The surface we are looking at belongs to a bacterial homoisocitrate dehydrogenase. It is a largely hydrophobic patch formed by several helices, with an exposed strand along one side. An 88-residue minibinder covers it, laying its first helix across the target's helices and its fourth strand alongside the target's strand. Every structure here is computed, and every verdict on binding comes from those models, with nothing measured.

Here is the target: MPGANLGTRFAVFEAVHGSAPDIAGKGIANPIAVIRSAALLLEHVGHGAAGARIERAVIKTLQAGVGLTGDIGGTGTTATITDQIIKNLGA

And here is the starting binder: QRVTYRIEIELLDDGWRLRLYARAPGRPPRELLSVRVDDPDDLAEAVIRVARAARERGASGTYYVVARRAGDDEPPELEVVSPARLAR

Computed backbone of the complex, before any changes:
């Protein structure tokens, strides 16, 4: 597997947020990069169904445009975008 | 000044344990939360909620997501997969 060594045991996925310091602690940070990294990890460790659900929910949330944080054009918060992603897990 | 955050997904015999750690150079890791998931139908939502918690607590910085199998006697063999193209 090029670029990664997943073996039979564990994988590490890195999410880097180049966030501006002026949004720290304000509850408006965008969690999508971390969420998508976790979805990729789940796919790599044999929980691909859960990973796929997360990825689809993220895509549906972005396409719907509801509750998005400011860095991606919305007026929402970390909580509102997360709530939308969770709602879209079932839909 | 590189505080990093790690979400650890521990694979148990009959479930999962999700943990969030804060890591700073020269200091032991600090566990910020731990959540047990028993029902596979709840795993996706639990992961999302821990990721939100990680982002709210470490509003800037580098995040790692790690899987671990419980009861394994061997140390983890891990390679960092760069998610730079996943940054949003």
């Amino acid at each position: 597997m090029p670029g990664a060594n997943l073996g039979t045991r564990f994988a590490v996925f890195e999410a880097v947020h180049g966030s501006a310091p002026d949004i720290a602690g304000k509850g408006i940070a965008n969690p999508i990069a971390v969420i998508r990294s976790a979805a990729l990890l789940l796919e790599h460790v044999g929980h691909g169904a859960a990973g796929a659900r997360i990825e689809r929910a993220v895509i549906k949330t972005l396409q719907a445009g509801v509750g998005l944080t400011g860095d991606i054009g919305g007026t929402g918060t970390t909580a509102t975008i997360t709530d939308q992603i969770i709602k879209n897990l079932g839909a | 000044q590189r505080v990093t955050y790690r979400i650890e997904i521990e694979l148990l015999d009959d479930g999962w344990r999700l943990r969030l750690y804060a890591r700073a150079p020269g200091r032991p890791p600090r566990e910020l939360l731990s959540v047990r998931v028993d029902d596979p139908d709840d795993l996706a939502e639990a992961v999302i909620r821990v990721a939100r918690a990680a982002r709210e607590r470490g509003a800037s910085g580098t995040y790692y997501v790690v899987a671990r199998r419980a009861g394994d006697d061997e140390p983890p063999e891990l390679e960092v997969v760069s998610p730079a193209r996943l940054a949003r």

## Variant 1

Introduced into the binder, I9P, R55L, Y63F and P76V give a predicted affinity that is severely compromised. Binder R55 hydrogen-bonds to the target's H17 and the backbone of N30, which leucine cannot do. F63 moves its backbone pairing from target A15 to F13, and V76 leaves target F10. P9 still touches target L41, but proline tends to disrupt strands. Any of these could contribute, and we keep the starting design.

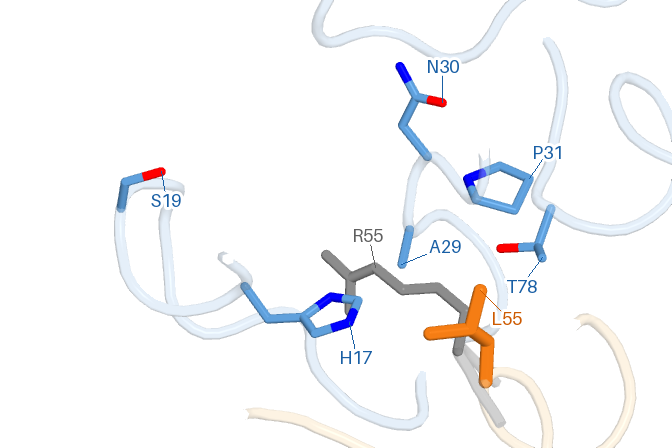
R55L near target H17, N30 and P31, with the old side chain gray, the new one orange and target residues blue. Only one of the repeated predictions is pictured each time, with dashes for its possible hydrogen bonds; a bond that most other predictions lack is treated as absent in the text.

## Variant 2

Introducing V47M, Y64R, E77Y and V81W keeps the predicted affinity about level. The binder shifts, and M47 trades target I54 for A38 and L42, still hydrophobic company. R64 only grazes target V12, W81 gives up the backbone bonds to V12 and E14, and Y77 hardly engages. These contacts seem dispensable, but nothing is carried forward.

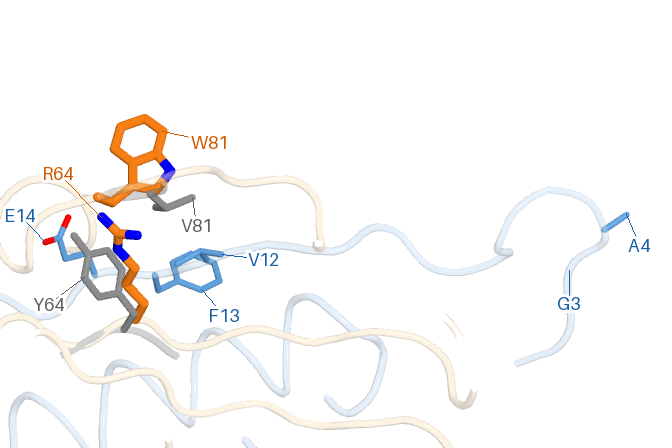
V81W and Y64R with target V12, F13 and E14.

## Variant 3

With W16Y, A51V, A67G and P75F, the modelled interaction is essentially undisturbed. Binder Y16 hydrogen-bonds to target H47 as tryptophan did, and V51 still meets V34 and I35. G67 loses touch with target L41 and V45 but keeps its backbone bond to A11, which needs no side chain. F75 stays clear of the target.

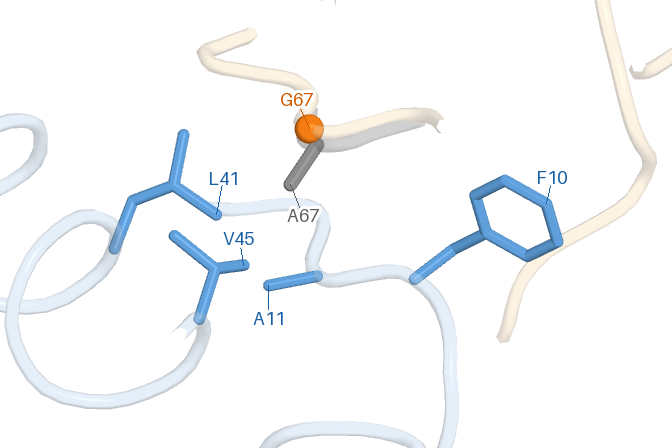
A67G beside target A11, L41 and V45.

## Variant 4

After I48L and Y63A, the binder is predicted to bind more loosely. Its L48 reaches the same target cluster as isoleucine: I35, I54, I85, I86 and L89. A63, however, loses the ring that lay against target A15, H17 and V34, and the pose shifts. The missing ring is a plausible cause, though leucine's different shape may matter too.

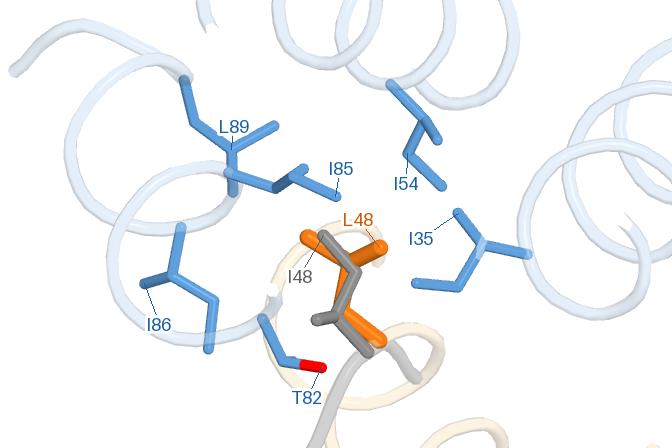
I48L among target I35, I54, I85, I86 and L89.

## Variant 5

V66Y and L78K leave the binder's predicted hold, versus the running best, much as it was. Binder Y66 leaves target V12, K78 lets go of F10, A11 and V12, and V81 loses its backbone bond to V12. The contacts don't explain why this costs so little.

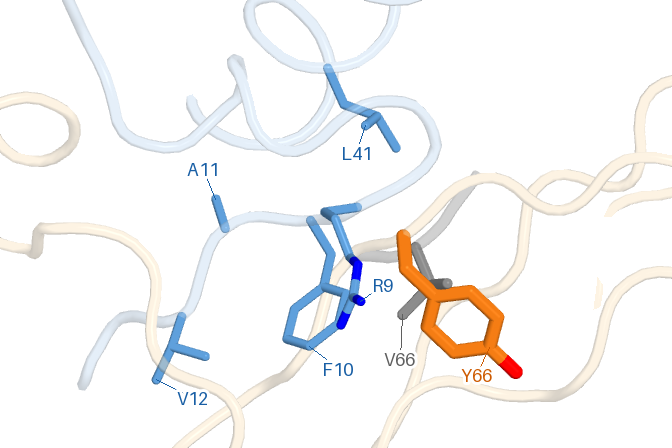
V66Y near target F10, V12 and L41.

## Variant 6

Introduced together, L43E, S60N, Y63A and L86H give a predicted affinity that is compromised. Binder E43 hydrogen-bonds to target H47 but gives up leucine's contacts with L42 and A50. H86 only brushes target L40, and N60 stays peripheral. A63 keeps its backbone bond to target A15 this time, so lost nonpolar packing is a reasonable suspect.

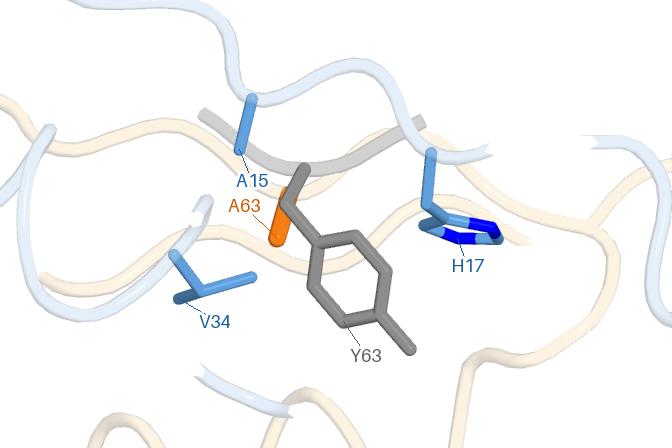
Y63A with target A15, H17 and V34.

## Variant 7

Introducing R52M, A59I, V65T and E77A lowers the predicted affinity. Binder V65 sat against target S37, A38 and L41 while its backbone paired with F13. Threonine, similar in shape but polar, keeps neither role as the pose shifts, perhaps because a hydroxyl suits this greasy spot poorly. M52 retains target T82, I59 loses A24, and position 77 remains out of contact.

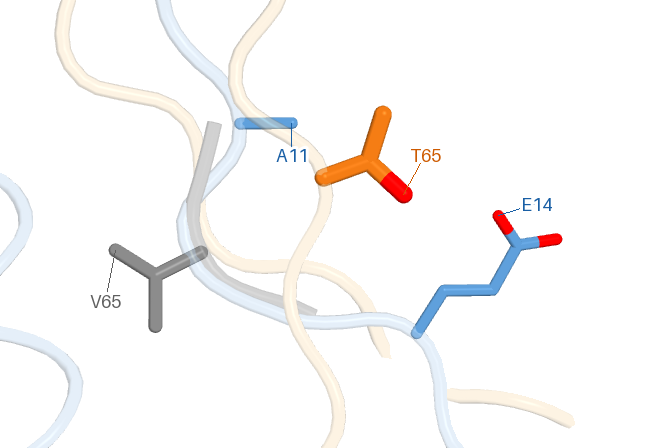
V65T near target A11 and E14, with the old binder laid onto the new pose.

## Variant 8

Due to A44R, A67I, D72I and E77D, the modelled interaction is badly undermined. No reliable placement emerges, so we reason from the old contacts. Binder A44 sat against target R53, I54 and L89, where arginine would bring bulk and a like charge. Isoleucine at 67 might crowd target L41 and V45. Positions 72 and 77 had no lasting contacts.

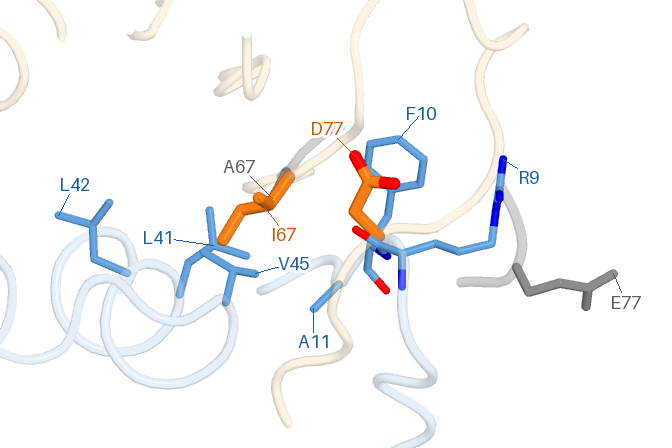
A67I and E77D laid onto the earlier pose, with target F10, L41 and V45.

## Variant 9

After E56A, V65L, V66L and E77L, the binder is expected to bind much as before. Its L65 keeps the backbone bond to target F13 and the contacts with S37 and A38, consistent with a preference for nonpolar side chains here. L66 stays on target V12, L77 gains a backbone bond to that residue, and A56 releases T78.

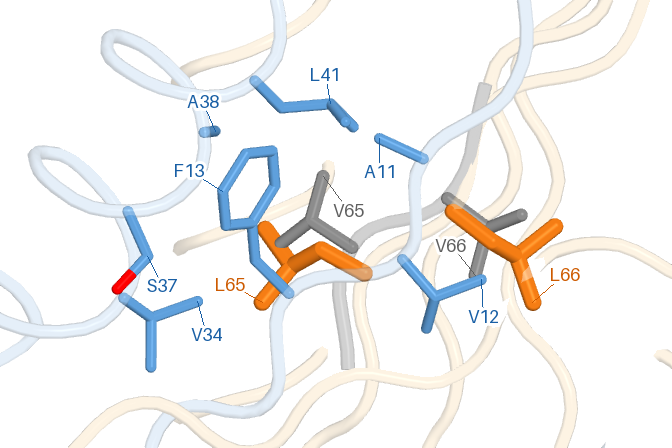
V65L and V66L with target V12, F13, S37 and A38.

## Variant 10

I48Y and E56D leave the predicted hold far looser than that of the running best. The model cannot settle on a complex. Binder I48 filled the target's hydrophobic cluster, where a large ring with a hydroxyl probably fits poorly. The shortening of binder E56, which touched target T78, comes along with it, so the blame is not isolated.

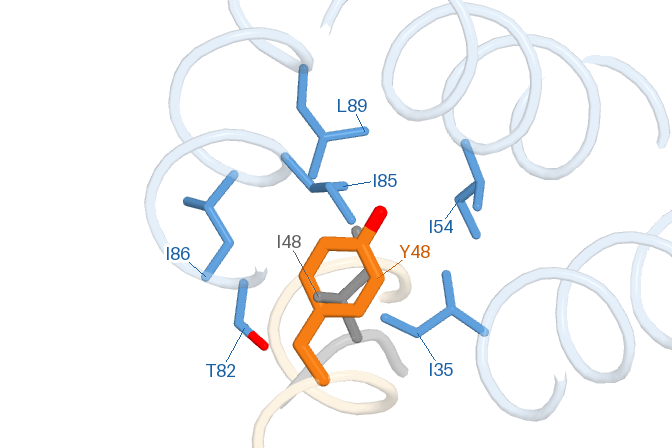
I48Y among target I35, I54, I85, I86 and L89.

## Variant 11

Introduced into the binder, R68M and P83M give a predicted affinity that is conserved. As the pose shifts, M68 exchanges packing against target F10 for backbone bonds with R9 and F10, while M83 leaves E14 and A15. The gains and losses may simply cancel.

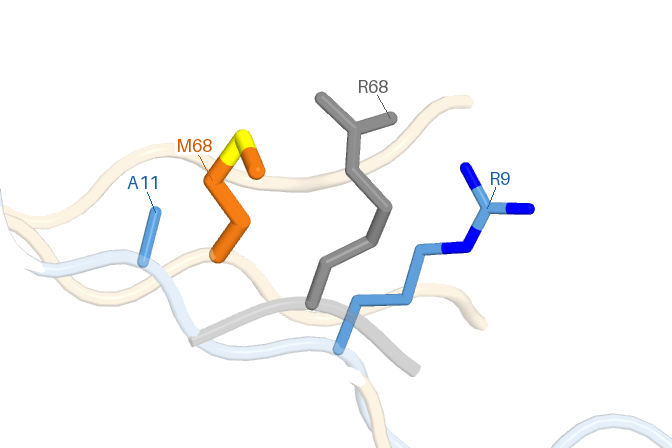
R68M near target R9 and A11, with the old binder laid onto the new pose.

## Variant 12

Introducing R52E and E56L raises the predicted affinity. Binder E52 still touches target T82, and L56 offers T78 a nonpolar neighbour. Nearby, binder R49 gains a salt bridge with target D83, and R55 reaches V34. Better packing and rearranged charges could both help. We carry both mutations forward as the running best.

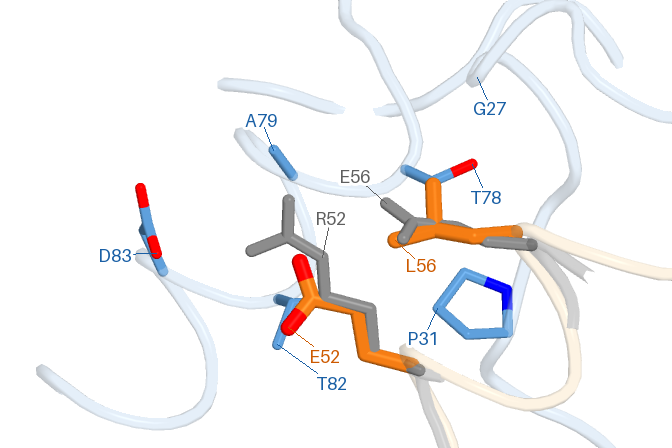
R52E and E56L with target T78, T82 and D83.

## Variant 13

With L43S, R68V, R69H and E74V, the modelled interaction is undermined. Binder H69 removes a like-charge encounter with target R9, which should help, and V68 and V74 keep their relations with F10. But little S43 no longer packs against target H47 and A50, and the neighbouring hydrogen bonds rearrange. Losing leucine may outweigh the relief in charge.

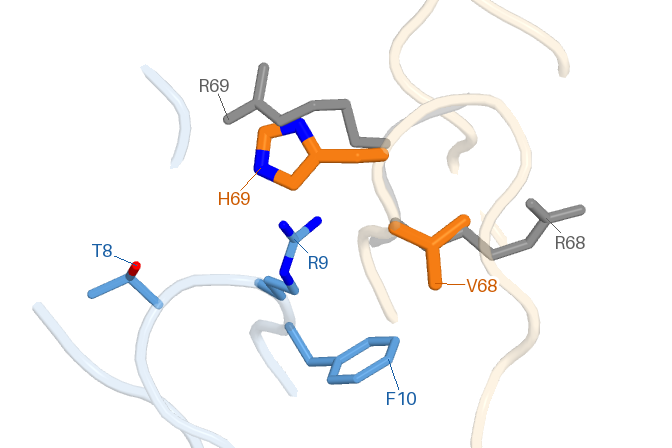
R69H and R68V near target T8, R9 and F10.

## Variant 14

After R2H, W16F, S60A and E74N, the binder is predicted to bind tighter. Its F16 rests against target H47 without tryptophan's hydrogen bond, A60 skims A15, H17 and G18, and H2 and N74 make no lasting contact. Binder V66 moves from target V12 to F10. The contacts offer no clear explanation, but all four mutations join the running best.

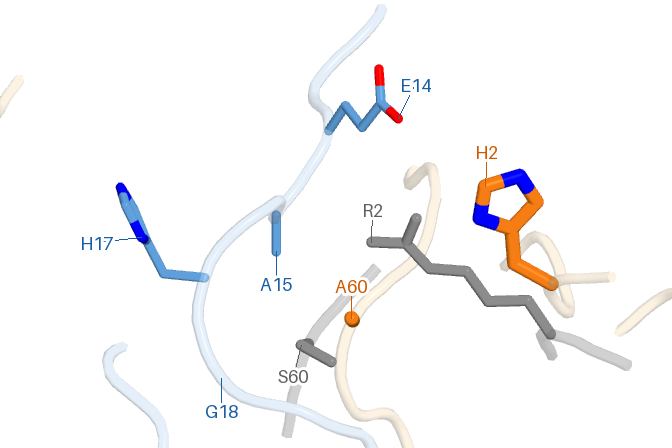
S60A and R2H, with target A15, H17 and G18.

## Variant 15

F16W, R55L, P76V and V81G leave the predicted hold about as it was. In a shifted pose, binder W16 regains its hydrogen bond to target H47, V76 finds L41 and V45, and G81 leaves A11. L55 loses the bond to target N30 but keeps A29, P31 and V34. So R55L and P76V, both present in our first variant, are tolerable in this setting.

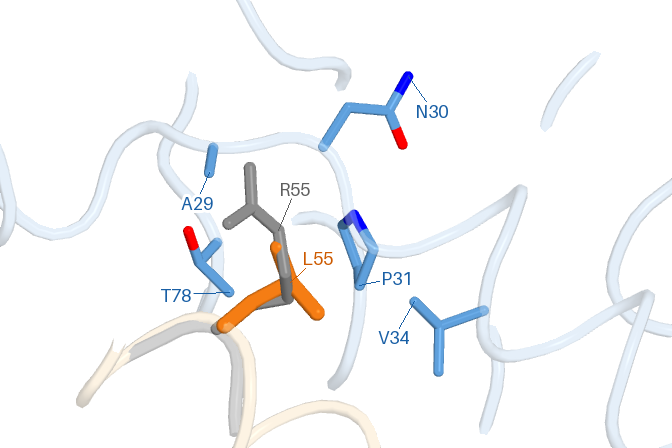
R55L with target A29, N30, P31 and V34, the old binder laid onto the new pose.

## Variant 16

Introduced together, A44I, E52Y, T62V and E79R give a predicted affinity that is severely compromised. Binder I44 and Y52 actually touch more of the target, adding A50 and R53, and T78 and A79, respectively, while V62 stays on E14. Yet binder D41 loses its backbone bond to target R53, perhaps through crowding. R79 also abolishes a salt bridge with target R9, putting positive charge near positive.

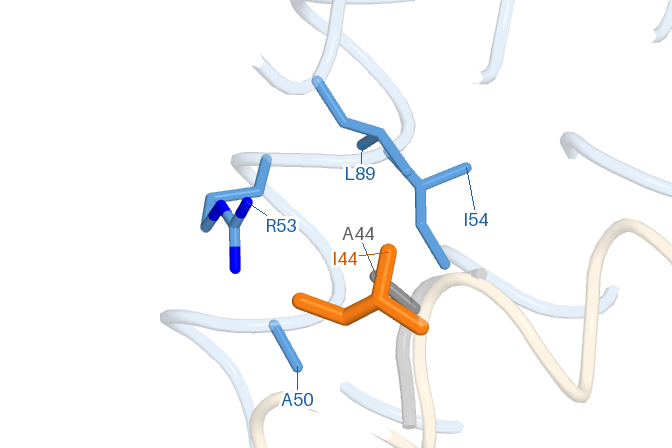
A44I against target A50, R53, I54 and L89.

## Variant 17

Introducing E45L, I48R, R69D and P83V sharply lowers the predicted affinity, and no dependable pose is found. Arginine at binder position 48 would bury a charge in the hydrophobic cluster, making it the leading suspect. Still, binder E45 touched target I86, P83 touched F13, and R69 grazed L6 and T8, so those changes may contribute.

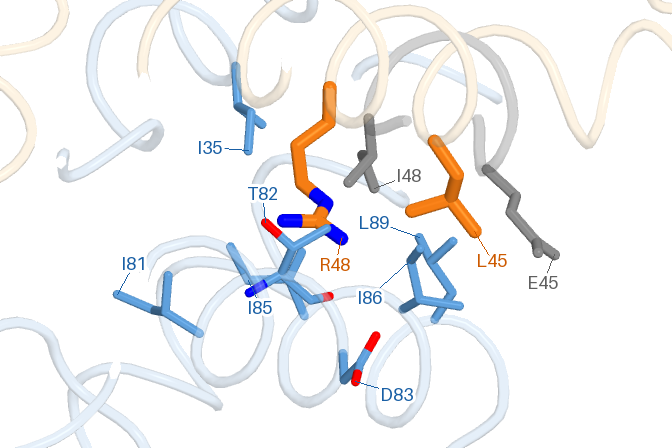
I48R and E45L laid onto the earlier pose, with target I35, I85, I86 and L89.

## Variant 18

Due to A44P, A59G, A70E and R85Y, the modelled interaction is reinforced. Binder P44 keeps target I54 and L89 and adds A50 and R53. Isoleucine reached the same residues, so the difference may be proline's compact ring, which also suits the start of a helix. G59 only brushes target I23 and A24, while E70 and Y85 stay clear. The whole set enters the running best.

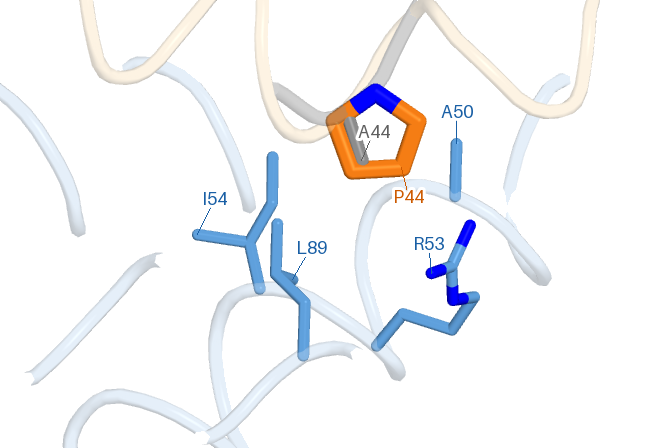
A44P against target A50, R53, I54 and L89.

## Variant 19

After L43I, I48P, A51S and R68F, the binder is expected to bind far more loosely. Its P48 loses target I54 and L89, and proline this deep in a helix probably distorts it. S51 puts a hydroxyl against nonpolar V34 and I35 of the target. I43 keeps target L42 and F68 gains R9, evidently without making up the loss.

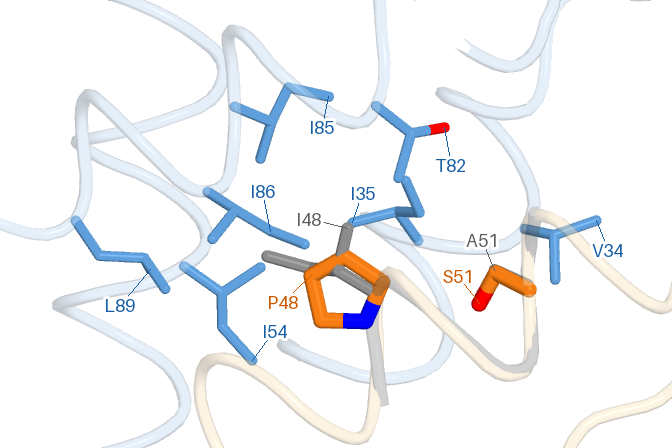
I48P and A51S with target V34, I35, I54 and L89.

## What the target wants

The best design is variant 18, which accumulates the mutations of variants 12, 14 and 18. It is predicted to bind far better than the start, with a confidently modelled interface.

Its sequence is: QHVTYRIEIELLDDGFRLRLYARAPGRPPRELLSVRVDDPDDLPEAVIRVAEAARLRGGAGTYYVVARREGDDNPPELEVVSPAYLAR

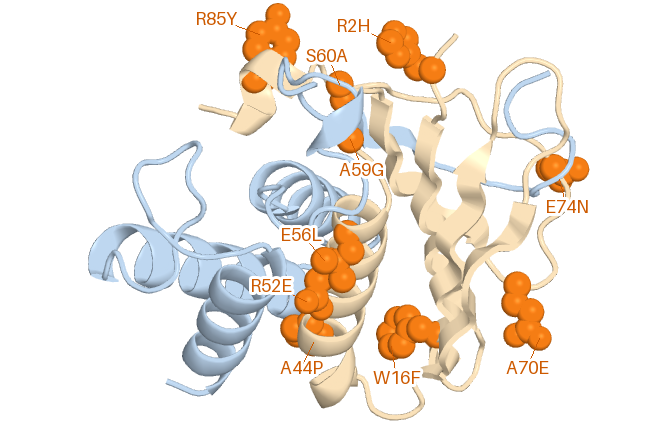
The final complex, target pale blue and binder pale orange, with side chains that differ from the start as orange spheres.

Remembering that mutations always came in groups, what do the predictions favor? Above all, isoleucine at binder position 48, seated among target I35, I54, I85, I86 and L89. Every variant replacing it fares worse, especially those with tyrosine, arginine or proline. Around it they favor a compact residue at 44, leucine at 43 and a small nonpolar residue at 51. Further along the helix, they favor E52 with L56 against target T82 and T78, and R49 paired with target D83.

On the binder's strand, they favor backbone pairing with the target's strand, tyrosine at 63 against target V34, valine or leucine at 65, and a small residue at 67. Elsewhere, an aromatic ring at binder 16 suits target H47, while positions 64, 66, 78 and 81 are more forgiving. The changes to avoid, by these predictions, are bulk at 44, charge or polarity in the hydrophobic centre, and proline in the middle of the binding helix.